Side-chain edits in a minibinder for a ClbS/DfsB family protein

The target was a ClbS/DfsB family four-helix bundle protein from Anaerolineae.

Target sequence: MNDEPIPQNKAELLTRIAESRTALEQALSRLSEAQLTAKAASGWTIKDHLAHLAAWEAGIAALLQRQPRWAAMGLDEATIAQHEMDDWNEIIYQQNRNRSLVEVQQYFEESHQQLLAALDRLAEEELFKSYAYFAGGKTEEDDTRPIIGWIIGNTYEHYDEHQGWIEAALGGNVRREA

Starting minibinder sequence: SRYTPEERALRAFAWGKLSPESFAEYVRTLSPEQRERVKELLEEYAKRYGMDPESYERMYKLFFG

Here is the predicted structure of the unmutated complex.
């Protein structure tokens, strides 16, 4: 999708999120419980992908509400400080791998509703505030990149990326990536 | 991948998946043509999302200075 327009306002962002989310949900709706829980060569099931997407989306939804992002993902400050993103993803995987399919599907739906509610409450101009504005209110000490990038990266771009890996797993091989 | 490697790297940076420092290290490996393309993409990103001028200038210097 090299030339797909970058959203410039909340309405465009929500449209792109809905399009990607619907495509993913339609792809999942065609799969049996056996397919959703079968371990691929990567070591992940499709259920694991859903829990992963849900965790990251819940984290950004919390951040947009100025709540602790990492706690919403089941991570604590020490874990974040002592590890890298691949390690964080492994922890999220381990925390969720033994949940039932129904529990993970509920988590996947609930995290999305939390994200949509957070976006609904977000003022239009806040969409372009920095990560630091949401994380602690200090831009000189924290990441100053616009928050909309994290929203994109944790929603429609993340859905599209994992849908690609899910579809590849159904055809043979899958690699896990954050 | 639909994107060139440098486009993927800028997108990862823009979406918080790649730190400014790691992106700067990557940019140092690019050809002059690729670096000019990244400059254009960074400017578009900053304009589209309203990055404050001081942050943009710091990042520009980090990546291309």
């Amino acid at each position: 999708m090299n030339d797909e327009p970058i959203p410039q306002n909340k309405a465009e962002l929500l449209t792109r999120i809905a399009e990607s989310r619907t495509a993913l949900e339609q792809a999942l709706s065609r799969l049996s419980e056996a397919q959703l829980t079968a371990k691929a060569a990567s070591g992940w099931t499709i259920k694991d992908h859903l829990a992963h997407l849900a965790a990251w989306e819940a984290g950004i939804a919390a951040l947009l509400q100025r709540q602790p992002r990492w706690a919403a993902m089941g991570l604590d400050e020490a874990t974040i400080a002592q590890h890298e993103m691949d390690d964080w993803n492994e922890i999220i995987y381990q925390q969720n791998r033994n949940r039932s399919l129904v529990e993970v599907q509920q988590y996947f739906e609930e995290s999305h509703q939390q994200l949509l509610a957070a976006l609904d409450r977000l003022a239009e101009e806040e969409l372009f505030k920095s990560y630091a504005y949401f994380a602690g209110g200090k831009t000189e000490e924290d990441d100053t990149r616009p928050i909309i990038g994290w929203i994109i990266g944790n929603t429609y771009e993340h859905y599209d990326e994992h849908q690609g890996w899910i579809e590849a797993a159904l055809g043979g091989n899958v690699r896990r990536e954050a | 991948s639909r994107y060139t490697p440098e486009e993927r790297a800028l997108r990862a940076f823009a979406w918080g998946k790649l730190s400014p420092e790691s992106f700067a290290e990557y940019v140092r490996t690019l050809s002059p043509e690729q670096r000019e393309r990244v400059k254009e993409l960074l400017e578009e990103y900053a304009k589209r999302y309203g990055m404050d001028p001081e942050s943009y200038e710091r990042m520009y210097k980090l990546f291309f200075g």

Every structure described here was computed, and every effect on binding was inferred from those models rather than measured.

We began with R11W, made in the starting design, which served as the template, meaning the best design so far. Arg11, in the binder's first helix, formed a salt bridge with the target's Glu157. The edit was predicted to diminish binding severely, and the variant could not be placed on the target with any confidence. Tryptophan is bulky and uncharged, so it cannot pair with a carboxylate as arginine does. The lost charge pair was a likely cause, although the large ring may also have been hard to accommodate.

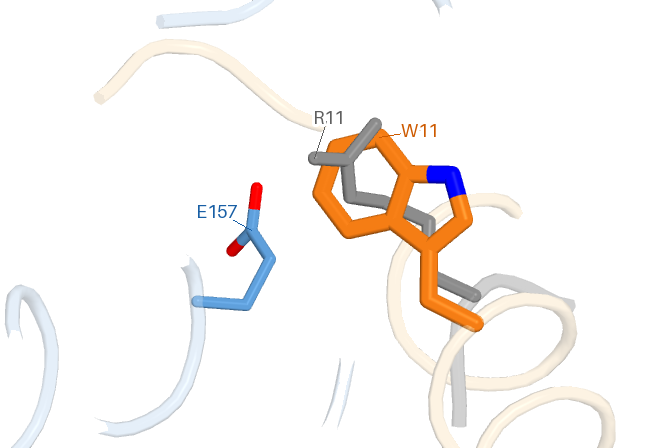
R11W overlaid on the template's pose near the target's Glu157, with the old side chain in gray, the new one in orange and target residues in blue. Here and below, any dashes link polar atoms that lie close in one sampled model; some don't hold up in repeat predictions, and the text doesn't count them.

Next came Y49K, in the binder's third helix. Tyr49 rested against Ile6, Phe128, Pro146 and Ile148, a nonpolar patch on the target. This change was predicted to be strongly deleterious, and the modelling gave no reliable arrangement of the complex. A tyrosine ring offers such a patch a broad, flat surface. Lysine offers a thin, flexible chain ending in a charge that is costly to bury, which probably made it a poor substitute.

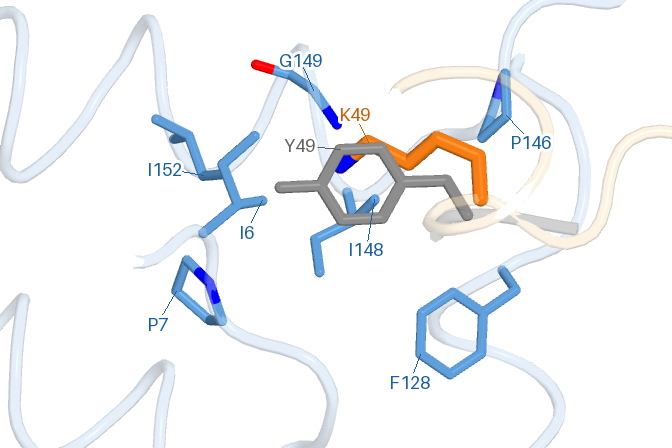
Y49K overlaid on the template's pose, with target residues including Ile6, Phe128, Pro146 and Ile148.

G16W put the largest side chain into the loop after the binder's first helix, where Gly16 only grazed the target's Arg145 and Trp150. Binding was predicted to be greatly impaired, and the variant's position on the target was uncertain. The simplest reading was that a residue already so close to the target had too little room for an indole ring.

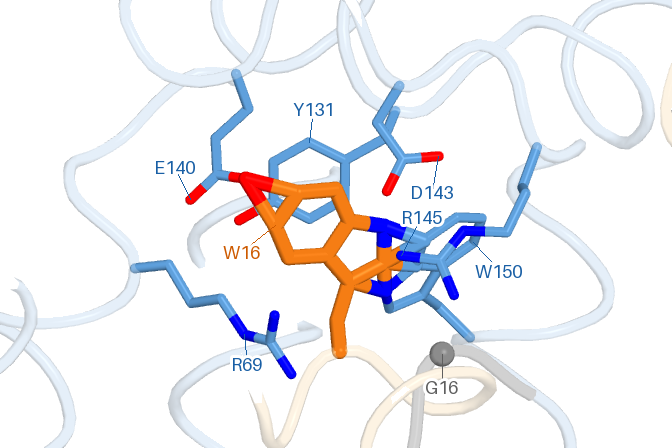
G16W, with target residues including Tyr131, Asp143, Arg145 and Trp150.

G16V replaced the same glycine, with its light touch on Arg145 and Trp150, by valine. The prediction for this edit was neutral. Val16 settled against the target's Arg145, Gly149 and Trp150, but the binder's Trp15 lost contact with Gly149, and its Ser55 lost a hydrogen bond to the target's Thr144. So the site could take a modest side chain, though the gain there was apparently offset elsewhere. The template kept its glycine.

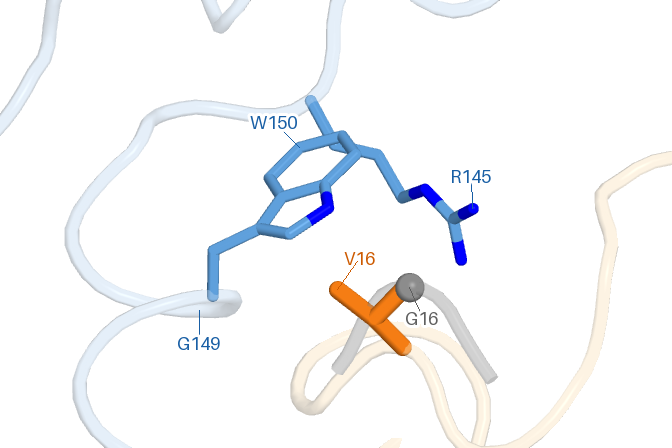
G16V, with the target's Arg145, Gly149 and Trp150.

One step along the binder's loop was K17A. Lys17 lay against the target's Gly153, donated a hydrogen bond to its backbone and formed a salt bridge with Glu161. Trimming it to alanine was predicted to leave binding about the same, and the edit was not kept. Ala17 made none of those interactions and merely brushed the target's Met85. Why did the loss cost so little? Perhaps the lysine's polar contacts only just repaid the price of shedding water and immobilizing a long side chain.

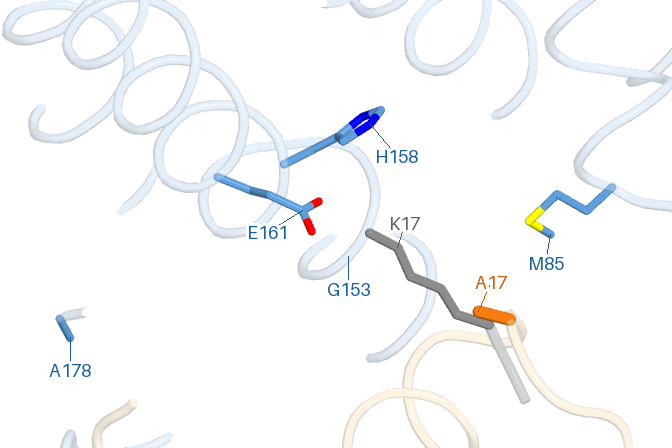
K17A, with target residues including Met85, Gly153 and Glu161.

A14Q lengthened a side chain in the binder's first helix, where Ala14 sat just within reach of the target's Gly149 and Trp150. It too was predicted to be neutral. Gln14 stayed in faint contact with both and also skimmed Ile6, while the binder's Met59 came away from the target's Arg145. The amide found no hydrogen-bonding partner on the target, which may be why the extra length brought nothing. Alanine stayed.

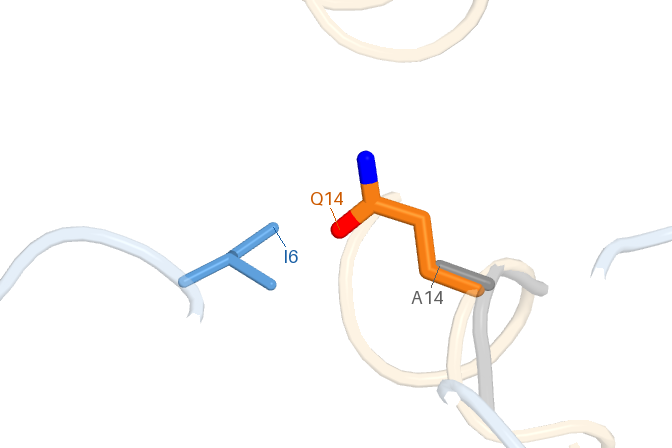
A14Q, with the target's Ile6.

With R2Y we moved to the binder's N-terminal loop, where Arg2 had no lasting contact with the target. No real change in binding was predicted, and the template was retained. Tyr2 did not engage the target either. Exchanging a charge for an aromatic ring presumably mattered little at a position outside the interface.

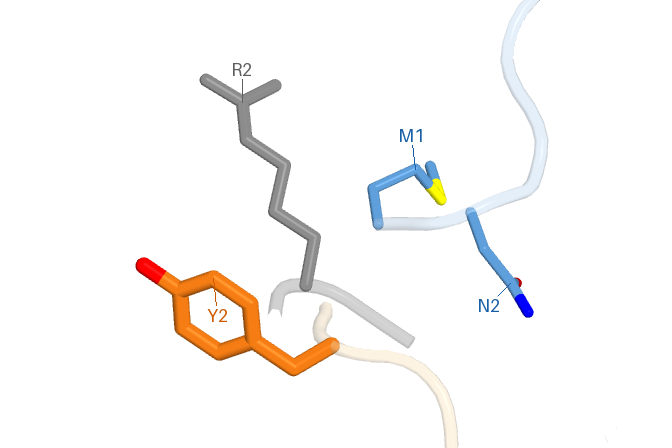
R2Y, with the target's Met1 and Asn2.

K17V returned to the binder lysine that touched the target's Gly153, hydrogen-bonded to its backbone and paired with Glu161. Valine was predicted to diminish binding sharply, leaving no trustworthy model of the complex. Loss of the lysine's contacts could hardly be the whole explanation, because alanine had given them up without harm. Valine branches right beside the backbone, whereas lysine and alanine do not. That branch may have crowded the target or disfavored the shape of the loop.

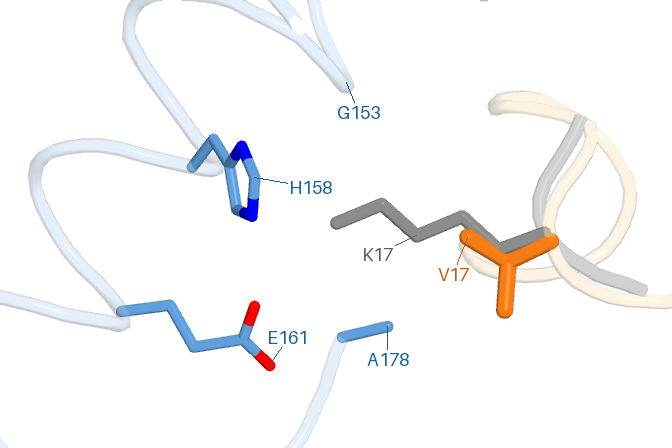
K17V overlaid on the template's pose, with target residues including Gly153, His158 and Glu161.

S22K lay in the binder's second helix, at a serine that did not consistently touch the target. This edit was predicted to improve binding, and the variant became the template. Lys22 had no persistent partner in this model either, and two contacts disappeared, between the binder's Tyr3 and the target's Asn2 and between the binder's Tyr45 and the target's Pro146. The contacts therefore did not explain the gain. Lysine suits a helix better than serine does, and its charge may have been attracted to acidic target residues at a distance, but both ideas were conjecture.

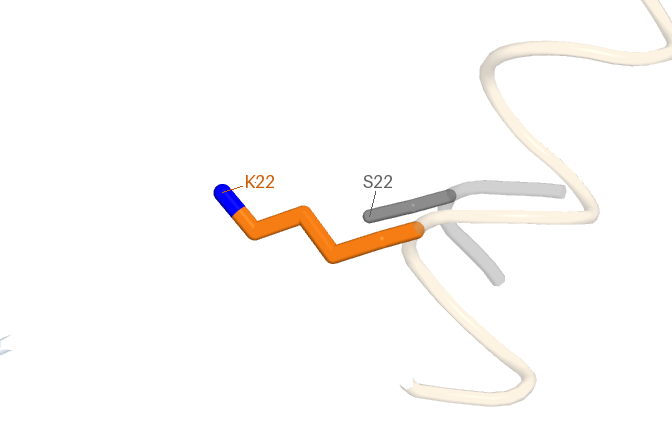
S22K, with no target residue close enough to be drawn.

On the template carrying Lys22 came P20E. Pro20, near the start of the binder's second helix, leaned against the target's Arg145. The substitution was predicted to be neutral and was set aside. One might have expected glutamate to pair with that arginine, but Glu20 formed no stable contact with the target. Meanwhile the binder's Arg2 gained a salt bridge with the target's Asp3, and its Tyr3 met Asn2 again. These may have compensated, or the proline's contact may simply have been worth little.

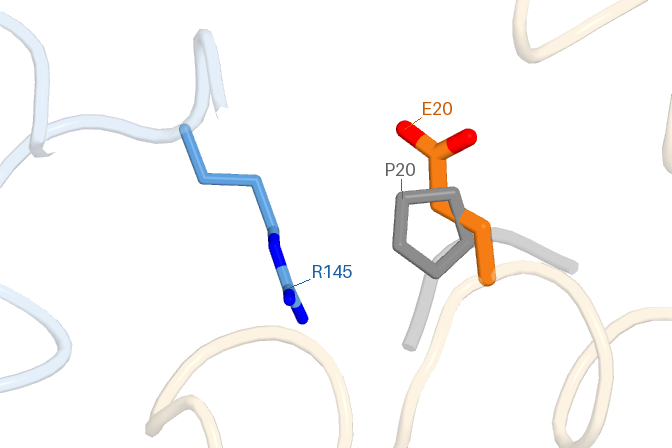
P20E, with the target's Arg145.

Y49Q revisited the binder's Tyr49, which in this template covered the target's Ile6, Pro146 and Ile148. Glutamine was predicted to impair binding. Gln49 held on to Pro146 alone, and a new contact between the binder's Trp15 and the target's Ile6 did not make up the difference. Since both a charged and an uncharged polar replacement had fared poorly, the patch seemed to need the broad nonpolar surface of the ring.

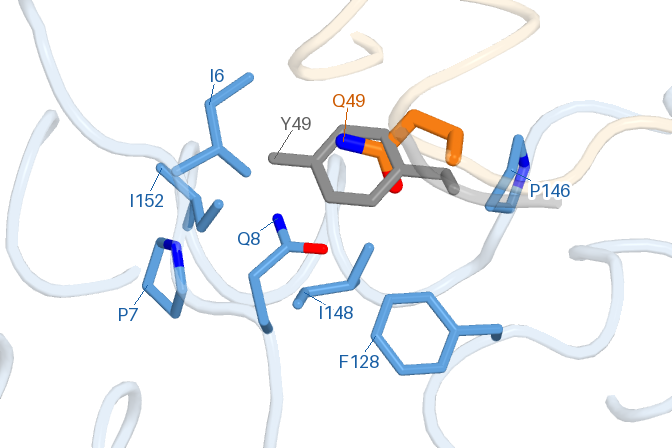
Y49Q, with target residues including Ile6, Phe128, Pro146 and Ile148.

R2K exchanged one positive side chain for another at the binder's Arg2, which had no regular partner on the target in the template. Predicted binding was essentially unchanged, so arginine remained. Lys2 came only into glancing contact with the target's Asp3. Together with the tyrosine variant, this suggested that the position had little say in binding.

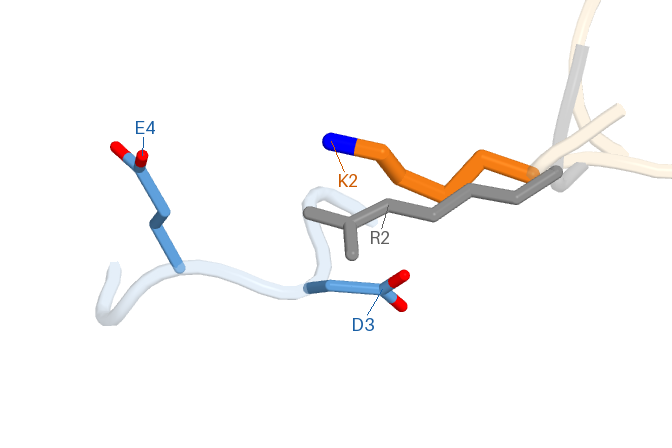
R2K, with the target's Asp3 and Glu4.

R48Q changed the neighbor of Tyr49 in the binder's third helix. Arg48 lay against the target's Ile6. The edit was predicted to boost binding substantially, and this variant took over as the template. Gln48 kept the contact with Ile6, while the binder's Tyr49 now also reached the target's Gly149, and its Met51 came to rest on Pro146. Arginine had been carrying a charge beside a nonpolar residue without forming a salt bridge to the target. A shorter, uncharged side chain plausibly let this part of the binder sit more snugly on the hydrophobic patch.

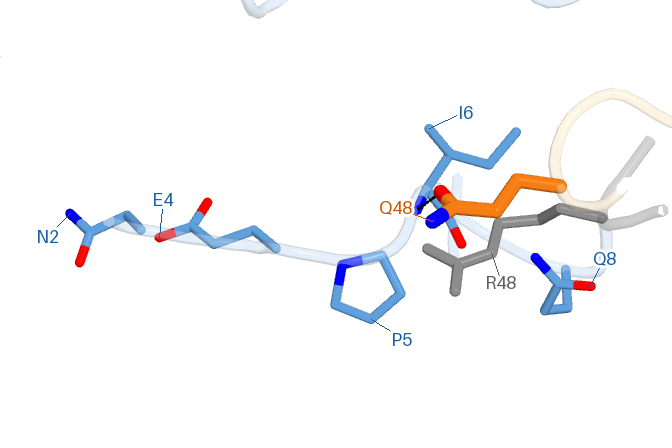
R48Q, with target residues including Pro5, Ile6 and Gln8.

F13D was made in the template carrying Lys22 and Gln48. Phe13, in the binder's first helix, lay against the target's Arg145 and also hydrogen-bonded to it through the binder's backbone. Aspartate was predicted to be highly deleterious, and no dependable binding mode emerged. An acid might seem a natural match for arginine, but this edit removed a large surface for the arginine to rest on. Aspartate is also a poor helix former, so it may have disturbed the backbone that made the hydrogen bond.

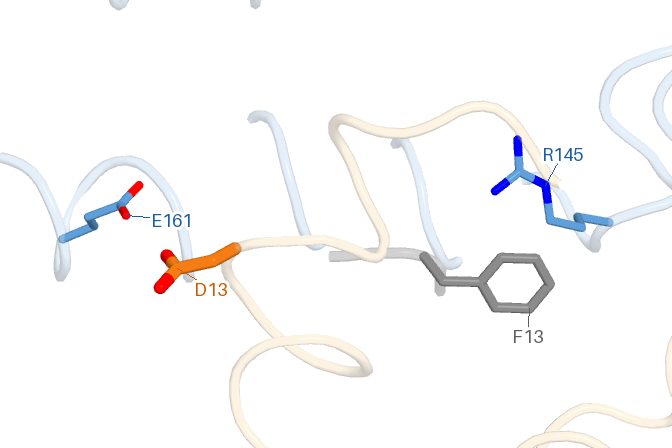
F13D overlaid on the template's pose, with the target's Arg145 and Glu161.

F23L altered the binder's second helix, where Phe23 made no sustained contact with the target. Leucine was predicted to be beneficial and was carried into the template. Leu23 stayed clear of the target as well, and the binder's Gln48 lost its contact with the target's Ile6, so the contacts offered no explanation. A smaller hydrophobic residue may have subtly changed how the binder's own helices fitted together.

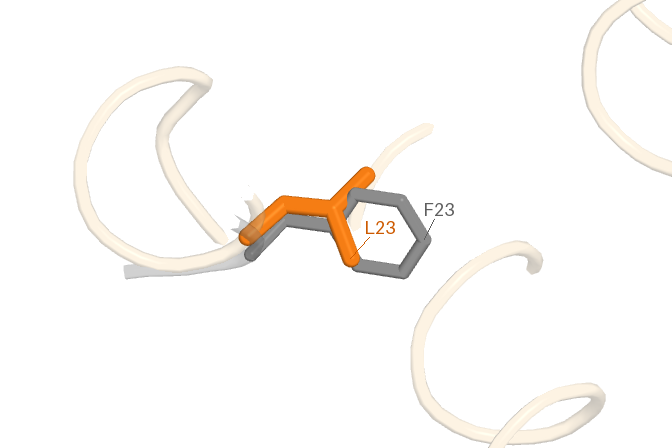
F23L, with no target residue close enough to be drawn.

R58Q lay in the binder's fourth helix, where Arg58 just skimmed the target's Thr144. Its predicted effect on binding was neutral, and it was not adopted. Gln58 made no consistent contact with the target, suggesting that the arginine's light touch had contributed little.

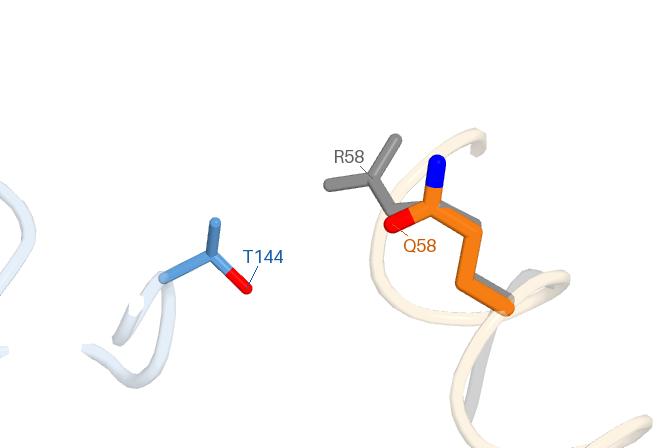
R58Q, with the target's Thr144.

The best design overall therefore carried S22K, F23L and R48Q. It was predicted to bind far better than the starting design, and its interface was modelled with confidence.

Final minibinder sequence: SRYTPEERALRAFAWGKLSPEKLAEYVRTLSPEQRERVKELLEEYAKQYGMDPESYERMYKLFFG

In this model the binder's Lys22 formed a salt bridge with the target's Glu84. That offered a possible reason for its benefit, although the pairing had not appeared when the edit was first made. The binder's Lys17 still held the target's Gly153 but no longer paired with Glu161.

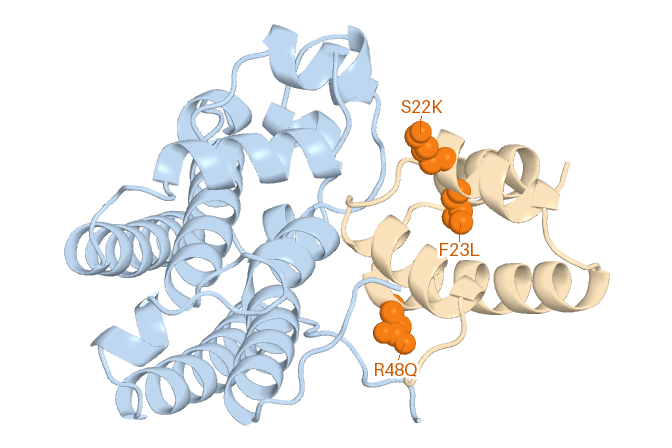
The final complex, with the target in pale blue, the binder in pale orange and the side chains that differ from the start as orange spheres.

So what did this target want from a binder? The predictions favored a positive side chain at binder position 11, facing the target's Glu157, an aromatic ring at 13 against Arg145, and another at 49 over Ile6, Pro146, Ile148 and Gly149. The binder's Trp15 covered the target's Gly149, Ile152, Gly153 and Glu157. Its Leu18 backbone hydrogen-bonded to Arg145, its Met51 rested on Arg145 and Pro146, and its Ser55 hydrogen-bonded to Thr144. Those four binder residues were never edited, so their importance remained untested.

Around that core, the models preferred uncharged glutamine to arginine at binder position 48, along with lysine at 22 and leucine at 23, while positions 2, 14, 20 and 58 tolerated the changes tried. They argued against tryptophan at 11, an acid at 13 and flexible polar side chains at 49. In the binder's loop against the target, they favored keeping position 16 no larger than valine and position 17 unbranched, as lysine or alanine.